The target is peptide-N4-(N-acetyl-beta-glucosaminyl)asparagine amidase A from sordariomyceta, possibly a single domain of it: MPHRLPDPASLVAGVSSSPAFSLKMGSSPVMSDVSQALEIARESPAGASDPTVSKILDQAIASIWNKIQAQPDDYVMTRDEFSVFNYFQHRFNGDKTAVAARARYWNSTKA

The starting antibody Fv, numbered sequentially along each chain, is: VH: QVQLVQSGAEVKKPGSSVKVSCKASGYTGKLYEMHWVRQAPGQGLEWIGWIITLIGKIEYNEKFKGKATITADESTNTAYMELSSLRSEDTAVYYCARRDQPPEDIYWGQGTLVTVSS VL: DIQMTQSPSTLSASVGDRVTITCRSSQSLLDDDGYNYLEWYQQKPGKAPKLLIYKASNLQSGVPARFSGSGSGTEFTLTISSLQPDDFATYYCFQNYHLPLTFGQGTKVEVK

A model of the two together, with the target as the first chain:
């Protein structure tokens, strides 16, 4: 589905500040926690600004970027890593290393 | 509530340099964009560049490469922009602006007037 | 570089008038998810810019409902439905999709 309508409920005062699930706090979040955080962040602005969701996604993108920079010609993101990278994609526009990493991912999915 | 406080106005001679600071308080998320924006007297806004903290990504508008150097010190929540080889054309107000997540959370410093005169 | 061209450069208006400012980008600002990375800022003399509209049409929290944004791709419009005394200011469009990030040249809204 190429389109999502904005959620008019996001304009209502009193939106919940916490997700229903328990998120781990740590230096290396598990990918199931990252996938849940990403789902919440994509659904609403309130979810995106949640401190726990934001921290998990920050740690995830930093880890992914470190892996790319360690092997800037060779690293191929996993599907889950690419979902996080794509969520932050506007911050990487014009970066040659990021453009190449994105291209390697897409080429890997063609096989 | 995030507040950005910039260093005070500077009067500089041509050929010298200046380092403008931008200190964040109130909220200290690790991943953010710190933008630098110039406004010459009576003119519009110009984007100088940014640093994306945590990942250390720095980008410049080509117009300001070699003129501006953007850095950040995460331990003090302070970003810096240094202008080198100052000329009278560098006289402007310089703003920092911080963008968090979600991207509509943008905060502006009060501006720093840099005056370059003989 | 994406050029952002605003029209008009100066606009004389009275309190109560409907004000329309347009912004054209030299390249599309529409991403694959259907978001336009176009923002509108208000600036008063001696003050930092203030965000009014993000992603072309979303009203920032705390901004009066008389402000609205529309458009997609390369053509965008800021509308003030009934101009108030607080609205005499300079307005900038800004694209945050393609590096280098760029502002329009500005539109000054002044007392008729």
């Amino acid at each position: 589905m190429p389109h999502r309508l904005p959620d008019p409920a996001s304009l209502v005062a009193g939106v919940s500040s916490s997700p229903a699930f328990s998120l781990k706090m740590g230096s290396s979040p598990v990918m199931s926690d990252v996938s849940q955080a990403l789902e919440i962040a994509r659904e609403s602005p309130a979810g995106a600004s949640d401190p726990t969701v934001s921290k998990i996604l920050d740690q995830a993108i930093a880890s992914i970027w470190n892996k790319i920079q360690a092997q800037p010609d060779d690293y191929v993101m996993t599907r889950d890593e690419f979902s996080v990278f794509n969520y932050f994609q506007h911050r990487f526009n014009g970066d040659k290393t990021a453009v190449a990493a994105r291209a390697r991912y897409w080429n890997s999915t063609k096989a | 509530q995030v507040q950005l406080v910039q260093s005070g106005a500077e009067v500089k001679k041509p050929g010298s340099s200046v380092k403008v600071s931008c200190k964040a308080s109130g909220y200290t998320g690790k991943l953010y964009e710190m933008h630098w924006v110039r406004q010459a007297p009576g003119q519009g806004l110009e984007w100088i560049g940014w640093i994306i903290t945590l990942i250390g990504k720095i980008e410049y508008n080509e117009k300001f490469k070699g003129k501006a150097t953007i850095t950040a010190d995460e331990s003090t929540n302070t970003a810096y922009m240094e202008l080198s080889s100052l000329r009278s054309e560098d006289t402007a107000v310089y703003y920092c602006a911080r963008r968090d997540q979600p991207p509509e959370d943008i905060y502006w410093g009060q501006g720093t007037l840099v005056t370059v005169s003989s | 570089d994406i050029q952002m061209t605003q029209s008009p450069s100066t606009l004389s208006a009275s309190v109560g008038d409907r004000v329309t400012i347009t912004c054209r980008s030299s390249q599309s600002l529409l991403d694959d998810d259907g978001y336009n990375y176009l923002e509108w800022y208000q600036q008063k003399p001696g003050k930092a810019p203030k965000l009014l509209i993000y992603k072309a049409s979303n009203l920032q929290s705390g901004v009066p409902a008389r402000f609205s944004g529309s458009g997609s791709g390369t053509e965008f419009t800021l509308t003030i439905s009934s101009l108030q005394p607080d609205d005499f200011a300079t307005y900038y469009c800004f694209q945050n999709y393609h590096l280098p990030l760029t502002f329009g040249q500005g539109t000054k809204v002044e007392v008729k």

All structures and mutation effects here are inferred from computational predictions, not measured.

Problem: In round 1, what does heavy-chain K30M + L31F + Q101I do to the starting design?

Solution: The predicted effect is strongly positive, and this becomes the running best. In CDR-H1, Lys30 only grazed target Asp58, whereas Met30 makes a backbone hydrogen bond to it and rests against Gln59 and Ala62. Leu31 lay against target Asp58 and Phe88; Phe31 meets Ile61, Phe88, Arg91 and Phe92, with backbone hydrogen bonds to Asp58 and Arg91. In CDR-H3, position 101 keeps target Phe88 and trades Tyr87 for Ser54 and Asp58.

The pose shifts, moving heavy-chain Trp50 from target Arg91 to Asn93, and heavy-chain Leu54 from target Asp58 to Trp65. Better filling of a hydrophobic patch between target helices probably helps, though no single mutation can be credited.

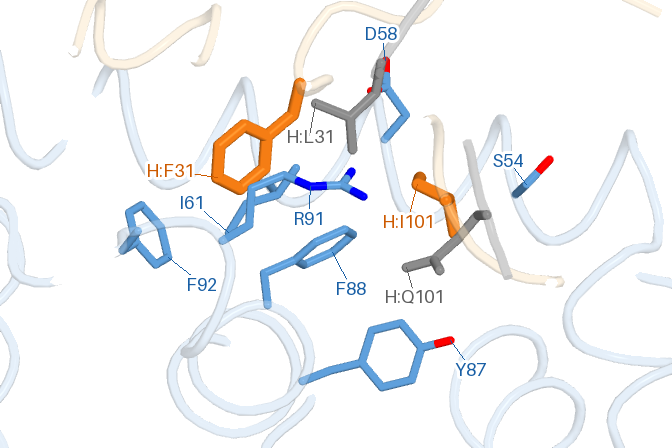
Heavy-chain L31F + Q101I near target Asp58, Phe88 and Arg91, with old side chains gray, new ones orange and target residues blue. Here and below, any dashes link polar atoms that lie close in one sampled model; some don't hold up in repeat predictions, and the text doesn't count them.

Problem: Round 2 adds heavy-chain Y27K + I55T + K57R to the running best. What follows?

Solution: The predicted effect is strongly negative, with no reliable pose. Tyr27 had leaned on target Lys55, which a lysine might repel. In CDR-H2, Ile55 covered target Trp65, Phe92 and Asp95, and Lys57 hydrogen-bonded to the backbone of Asn93. Threonine would offer those aromatic rings less nonpolar surface.

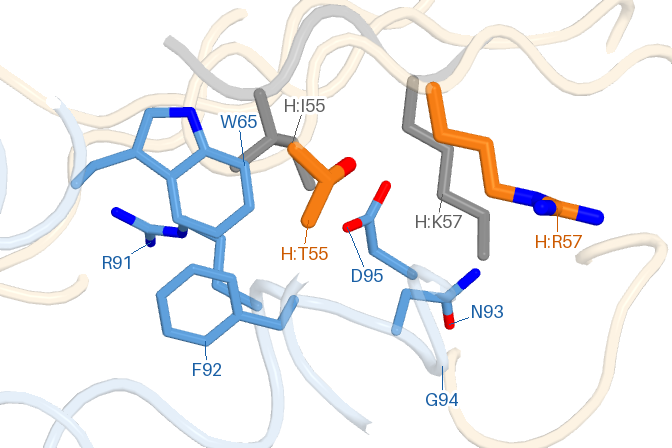
Heavy-chain I55T + K57R laid onto the earlier pose, near target Trp65, Phe92 and Asn93.

Problem: How does heavy-chain M30P + F31I + P102Q fare in round 3?

Solution: Its predicted effect is strongly negative, and the binder cannot be placed with confidence. Proline lacks a backbone NH and could disturb the hydrogen bond from position 30 to target Asp58. Isoleucine lacks the ring that Phe31 set among target Ile61, Phe88 and Phe92. Pro102 only brushed target Ala48, Ser49 and Tyr87, but may have stiffened CDR-H3.

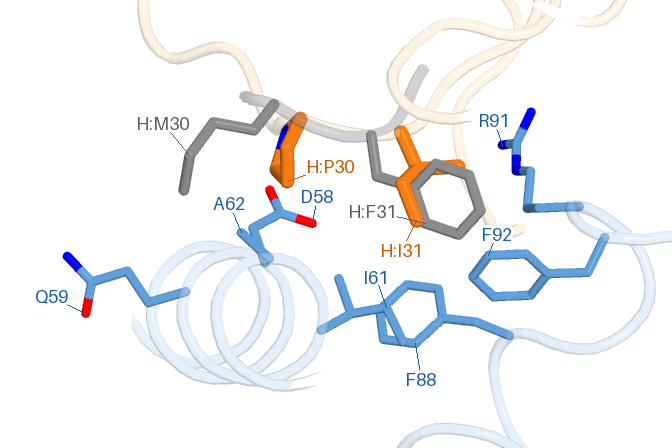
Heavy-chain M30P + F31I near target Asp58, Ile61, Phe88 and Phe92.

Problem: Round 4 tries heavy-chain I58L + light-chain S57N. What is the result?

Solution: The pair has a negative predicted effect. Neither position, in CDR-H2 and CDR-L2 respectively, touches the target consistently before or after, so the contacts do not explain the decline.

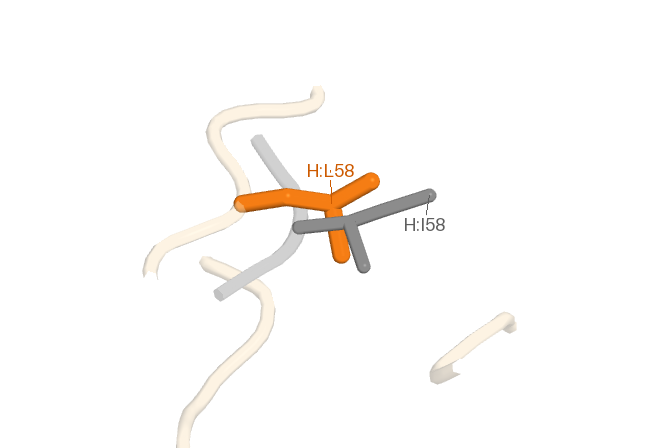
Heavy-chain I58L, with no target residue near enough to draw.

Problem: What comes of heavy-chain G29Q + E33D + I55V in round 5?

Solution: A strongly negative effect is predicted, leaving no trustworthy pose. Glu33 lay against target Arg91 and formed a salt bridge with it; aspartate keeps the charge but may not reach. Valine likewise shortens the side chain facing target Trp65 and Phe92. Gly29 only skimmed target Asp58, though glutamine could restrict the loop's shape.

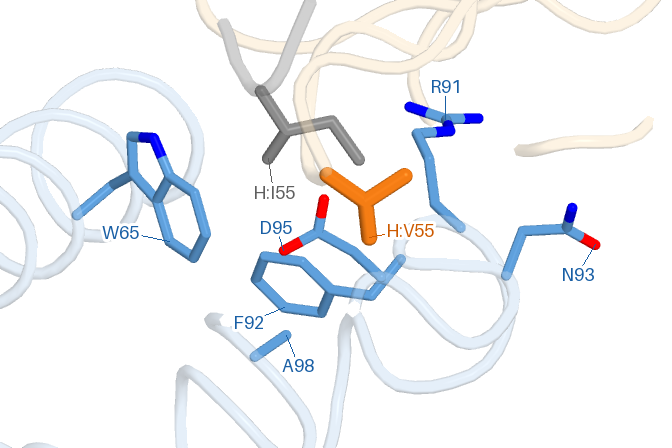
Heavy-chain I55V laid onto the earlier pose, near target Trp65, Phe92 and Asp95.

Problem: Round 6 brings heavy-chain Y27D + I52Q + D100N. How does it compare with the running best?

Solution: The predicted effect is strongly negative, and the pose becomes uncertain. Ile52 rested against target Arg91, and Asp100 made a backbone hydrogen bond to it. Losing nonpolar cover and a nearby negative charge may suit that arginine poorly. Asp27 could in principle pair with target Lys55, but any such benefit fails to rescue the combination.

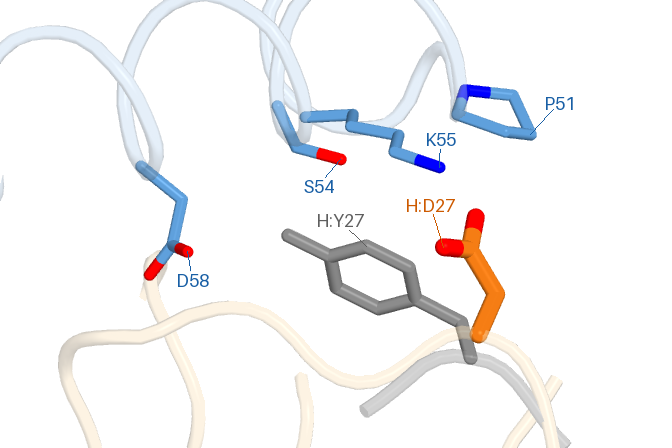
Heavy-chain Y27D laid onto the earlier pose, near target Lys55 and Asp58.

Problem: What does heavy-chain Y27F + I52R + I55Q do in round 7?

Solution: Here the predicted effect is strongly negative, without a dependable pose. Phe27 retains the ring that met target Lys55. The other mutations look more disruptive: Arg52 would put a positive charge beside target Arg91, and Gln55 a polar amide against Trp65 and Phe92.

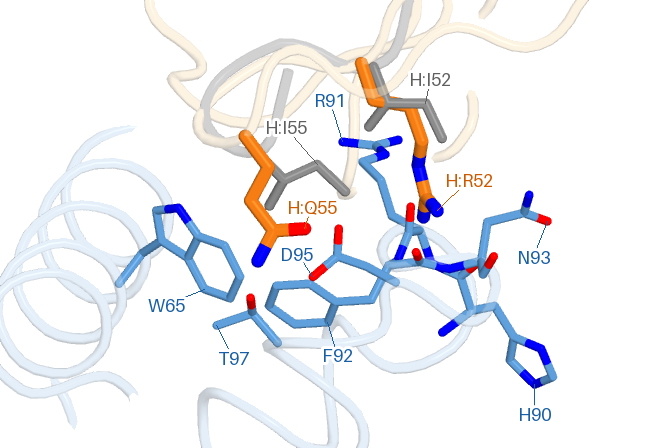
Heavy-chain I52R + I55Q laid onto the earlier pose, near target Trp65, Arg91 and Phe92.

Problem: Round 8 tests heavy-chain I55Y + D100W. What happens?

Solution: The effect is predicted to be strongly negative, and no clear pose emerges. Tyrosine may be too bulky for the place Ile55 held beside target Trp65 and Phe92. Tryptophan removes the charge of Asp100 and could distort its backbone hydrogen bond to target Arg91.

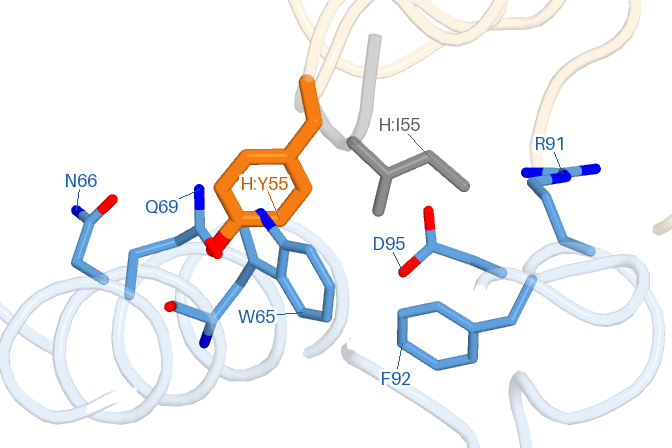
Heavy-chain I55Y laid onto the earlier pose, near target Trp65, Phe92 and Asp95.

Problem: How does heavy-chain T53S + K57S perform in round 9?

Solution: The predicted effect is positive, and both mutations join those of round 1 in the running best. Position 53 has no lasting target contact before or after. Ser57 gives up the hydrogen bond from Lys57 to the backbone of target Asn93, while light-chain Leu99 now rests against Asn93. A smaller side chain may let that target loop settle, but the contacts explain the gain only partly.

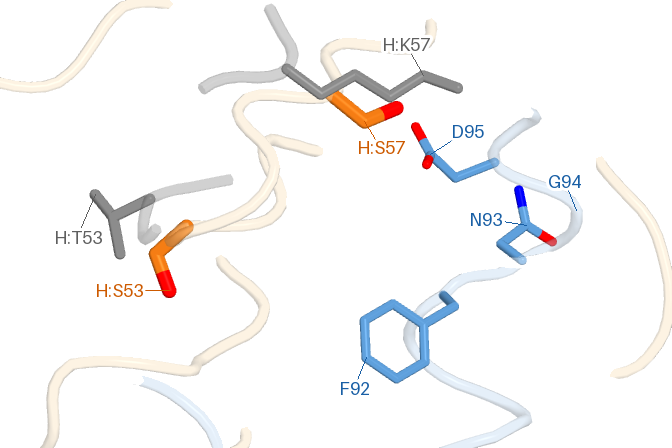
Heavy-chain T53S + K57S near target Phe92, Asn93, Gly94 and Asp95.

Problem: Round 10 introduces heavy-chain F31W + light-chain L99Y. What is the effect?

Solution: It is predicted to be strongly negative, with the binder's placement unresolved. Both mutations enlarge residues already touching the target. Tryptophan may overfill the space Phe31 occupied among target Ile61, Phe88, Arg91 and Phe92, and tyrosine in CDR-L3 may crowd target Asn93.

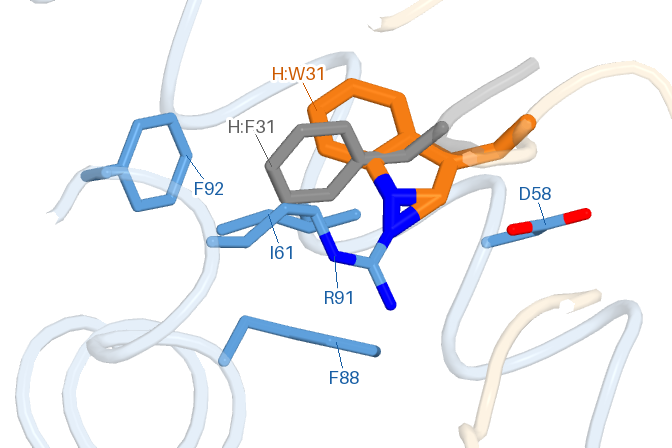
Heavy-chain F31W near target Ile61, Phe88, Arg91 and Phe92.

Problem: What does heavy-chain M30K + light-chain H98F yield in round 11?

Solution: The predicted effect is strongly negative. Lys30 keeps the backbone hydrogen bond to target Asp58 but loses methionine's close fit against Asp58, Gln59 and Ala62. The pose shifts, and heavy-chain Pro103 leaves target Tyr87. Light-chain position 98 stays clear of stable contact, so the lost methionine packing is the likelier cause, although it is not tested alone.

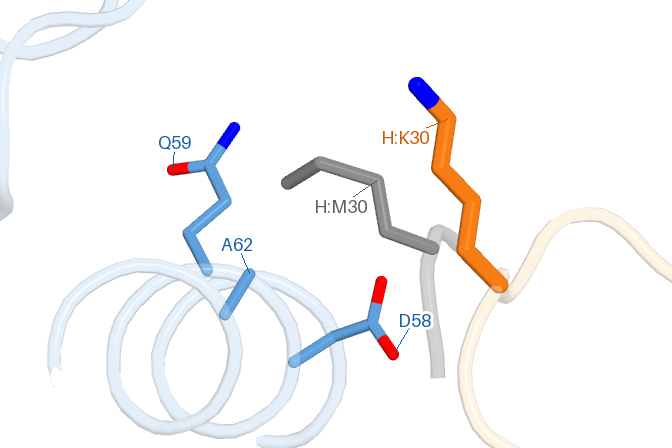
Heavy-chain M30K near target Asp58, Gln59 and Ala62.

Problem: Round 12 makes heavy-chain L54Y + R99T. How does the design respond?

Solution: The pair's predicted effect is strongly negative, and no pose is convincing. Leu54 nestled against target Ile61, Ala62 and Trp65, where a longer, rigid tyrosine may not fit. Arg99 had only marginal contact with target Arg91, so any cost of replacing it may come through the shape of CDR-H3.

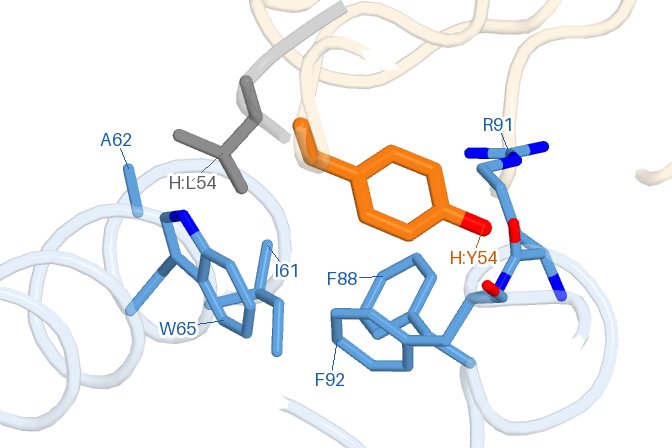
Heavy-chain L54Y laid onto the earlier pose, near target Ile61, Ala62 and Trp65.

Problem: What follows from heavy-chain I55E + light-chain Y97N in round 13?

Solution: A strongly negative predicted effect follows, with no reliable pose. Glutamate would bring a charge against target Trp65 and Phe92, near the similarly charged Asp95. Light-chain Tyr97 only grazed target His90. Every replacement of heavy-chain Ile55 so far has accompanied a large decline, suggesting that both shape and hydrophobicity matter, though other mutations were always present.

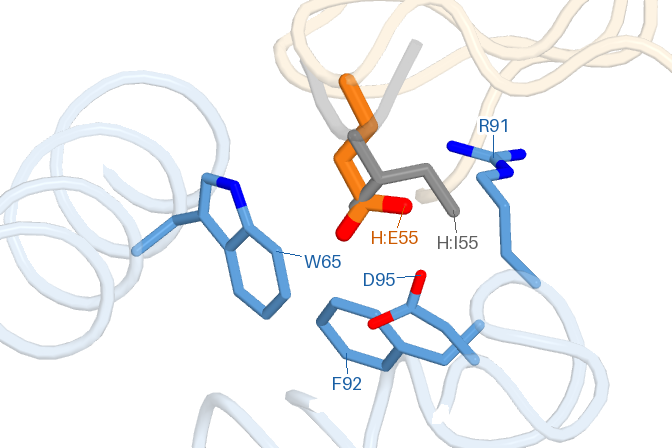
Heavy-chain I55E laid onto the earlier pose, near target Trp65, Phe92 and Asp95.

Problem: Round 14 applies heavy-chain F31L + L54A + E104P. What is the result?

Solution: The predicted effect is strongly negative. The binder adopts a different pose, with Leu31 against target Gln36, Glu39 and Ile40, and Ala54 just reaching Gln36. Position 104 loses its faint contact with target Pro45. Shrinking both Phe31 and Leu54 plausibly leaves too little to anchor the binder around target Ile61.

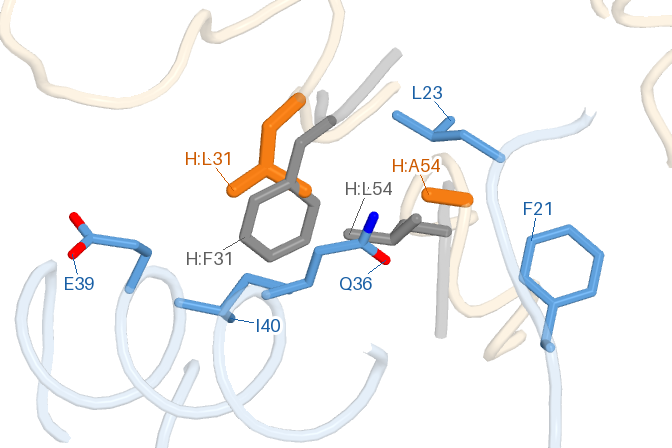
Heavy-chain F31L + L54A, with the old binder laid onto the new pose, near target Gln36, Glu39 and Ile40.

The overall best is the round 9 design, carrying heavy-chain K30M + L31F + T53S + K57S + Q101I. Its interface is confidently modelled, and the predicted effect relative to the start is strongly positive.

Its sequence is: VH: QVQLVQSGAEVKKPGSSVKVSCKASGYTGMFYEMHWVRQAPGQGLEWIGWIISLIGSIEYNEKFKGKATITADESTNTAYMELSSLRSEDTAVYYCARRDIPPEDIYWGQGTLVTVSS VL: DIQMTQSPSTLSASVGDRVTITCRSSQSLLDDDGYNYLEWYQQKPGKAPKLLIYKASNLQSGVPARFSGSGSGTEFTLTISSLQPDDFATYYCFQNYHLPLTFGQGTKVEVK

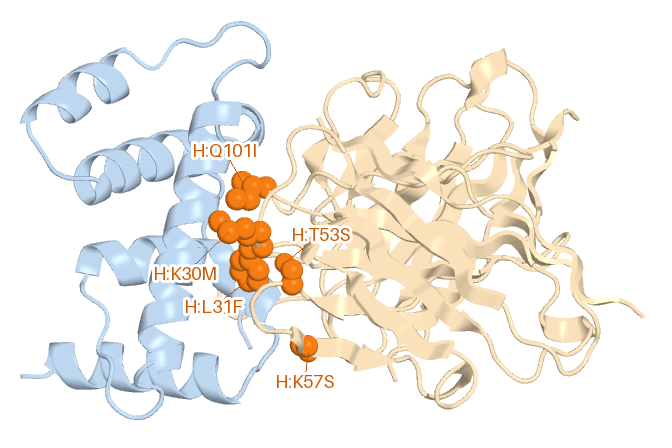
The whole final complex, with the target pale blue, the binder pale orange and side chains that differ from the start as orange spheres.

For this target, the predictions favor well-fitted hydrophobic side chains along its helices. On the heavy chain, that means Met30 against target Gln59 and Ala62, Phe31 among Ile61, Phe88 and Phe92, Leu54 and Ile55 at Trp65, and Ile101 against Leu57 and Phe88. Target Arg91 is best served by the salt bridge from heavy-chain Glu33, the nonpolar cover of Ile52, and backbone hydrogen bonds from Phe31 and Asp100. Near target Asn93, a small heavy-chain Ser57 and light-chain Leu99 appear suitable.

The predictions disfavor enlarging or shrinking heavy-chain positions 31, 54 and 55, placing polar groups against target Trp65 and Phe92, and adding positive charge or removing negative charge beside target Arg91. Because every round combines mutations, these preferences are inferences about individual positions.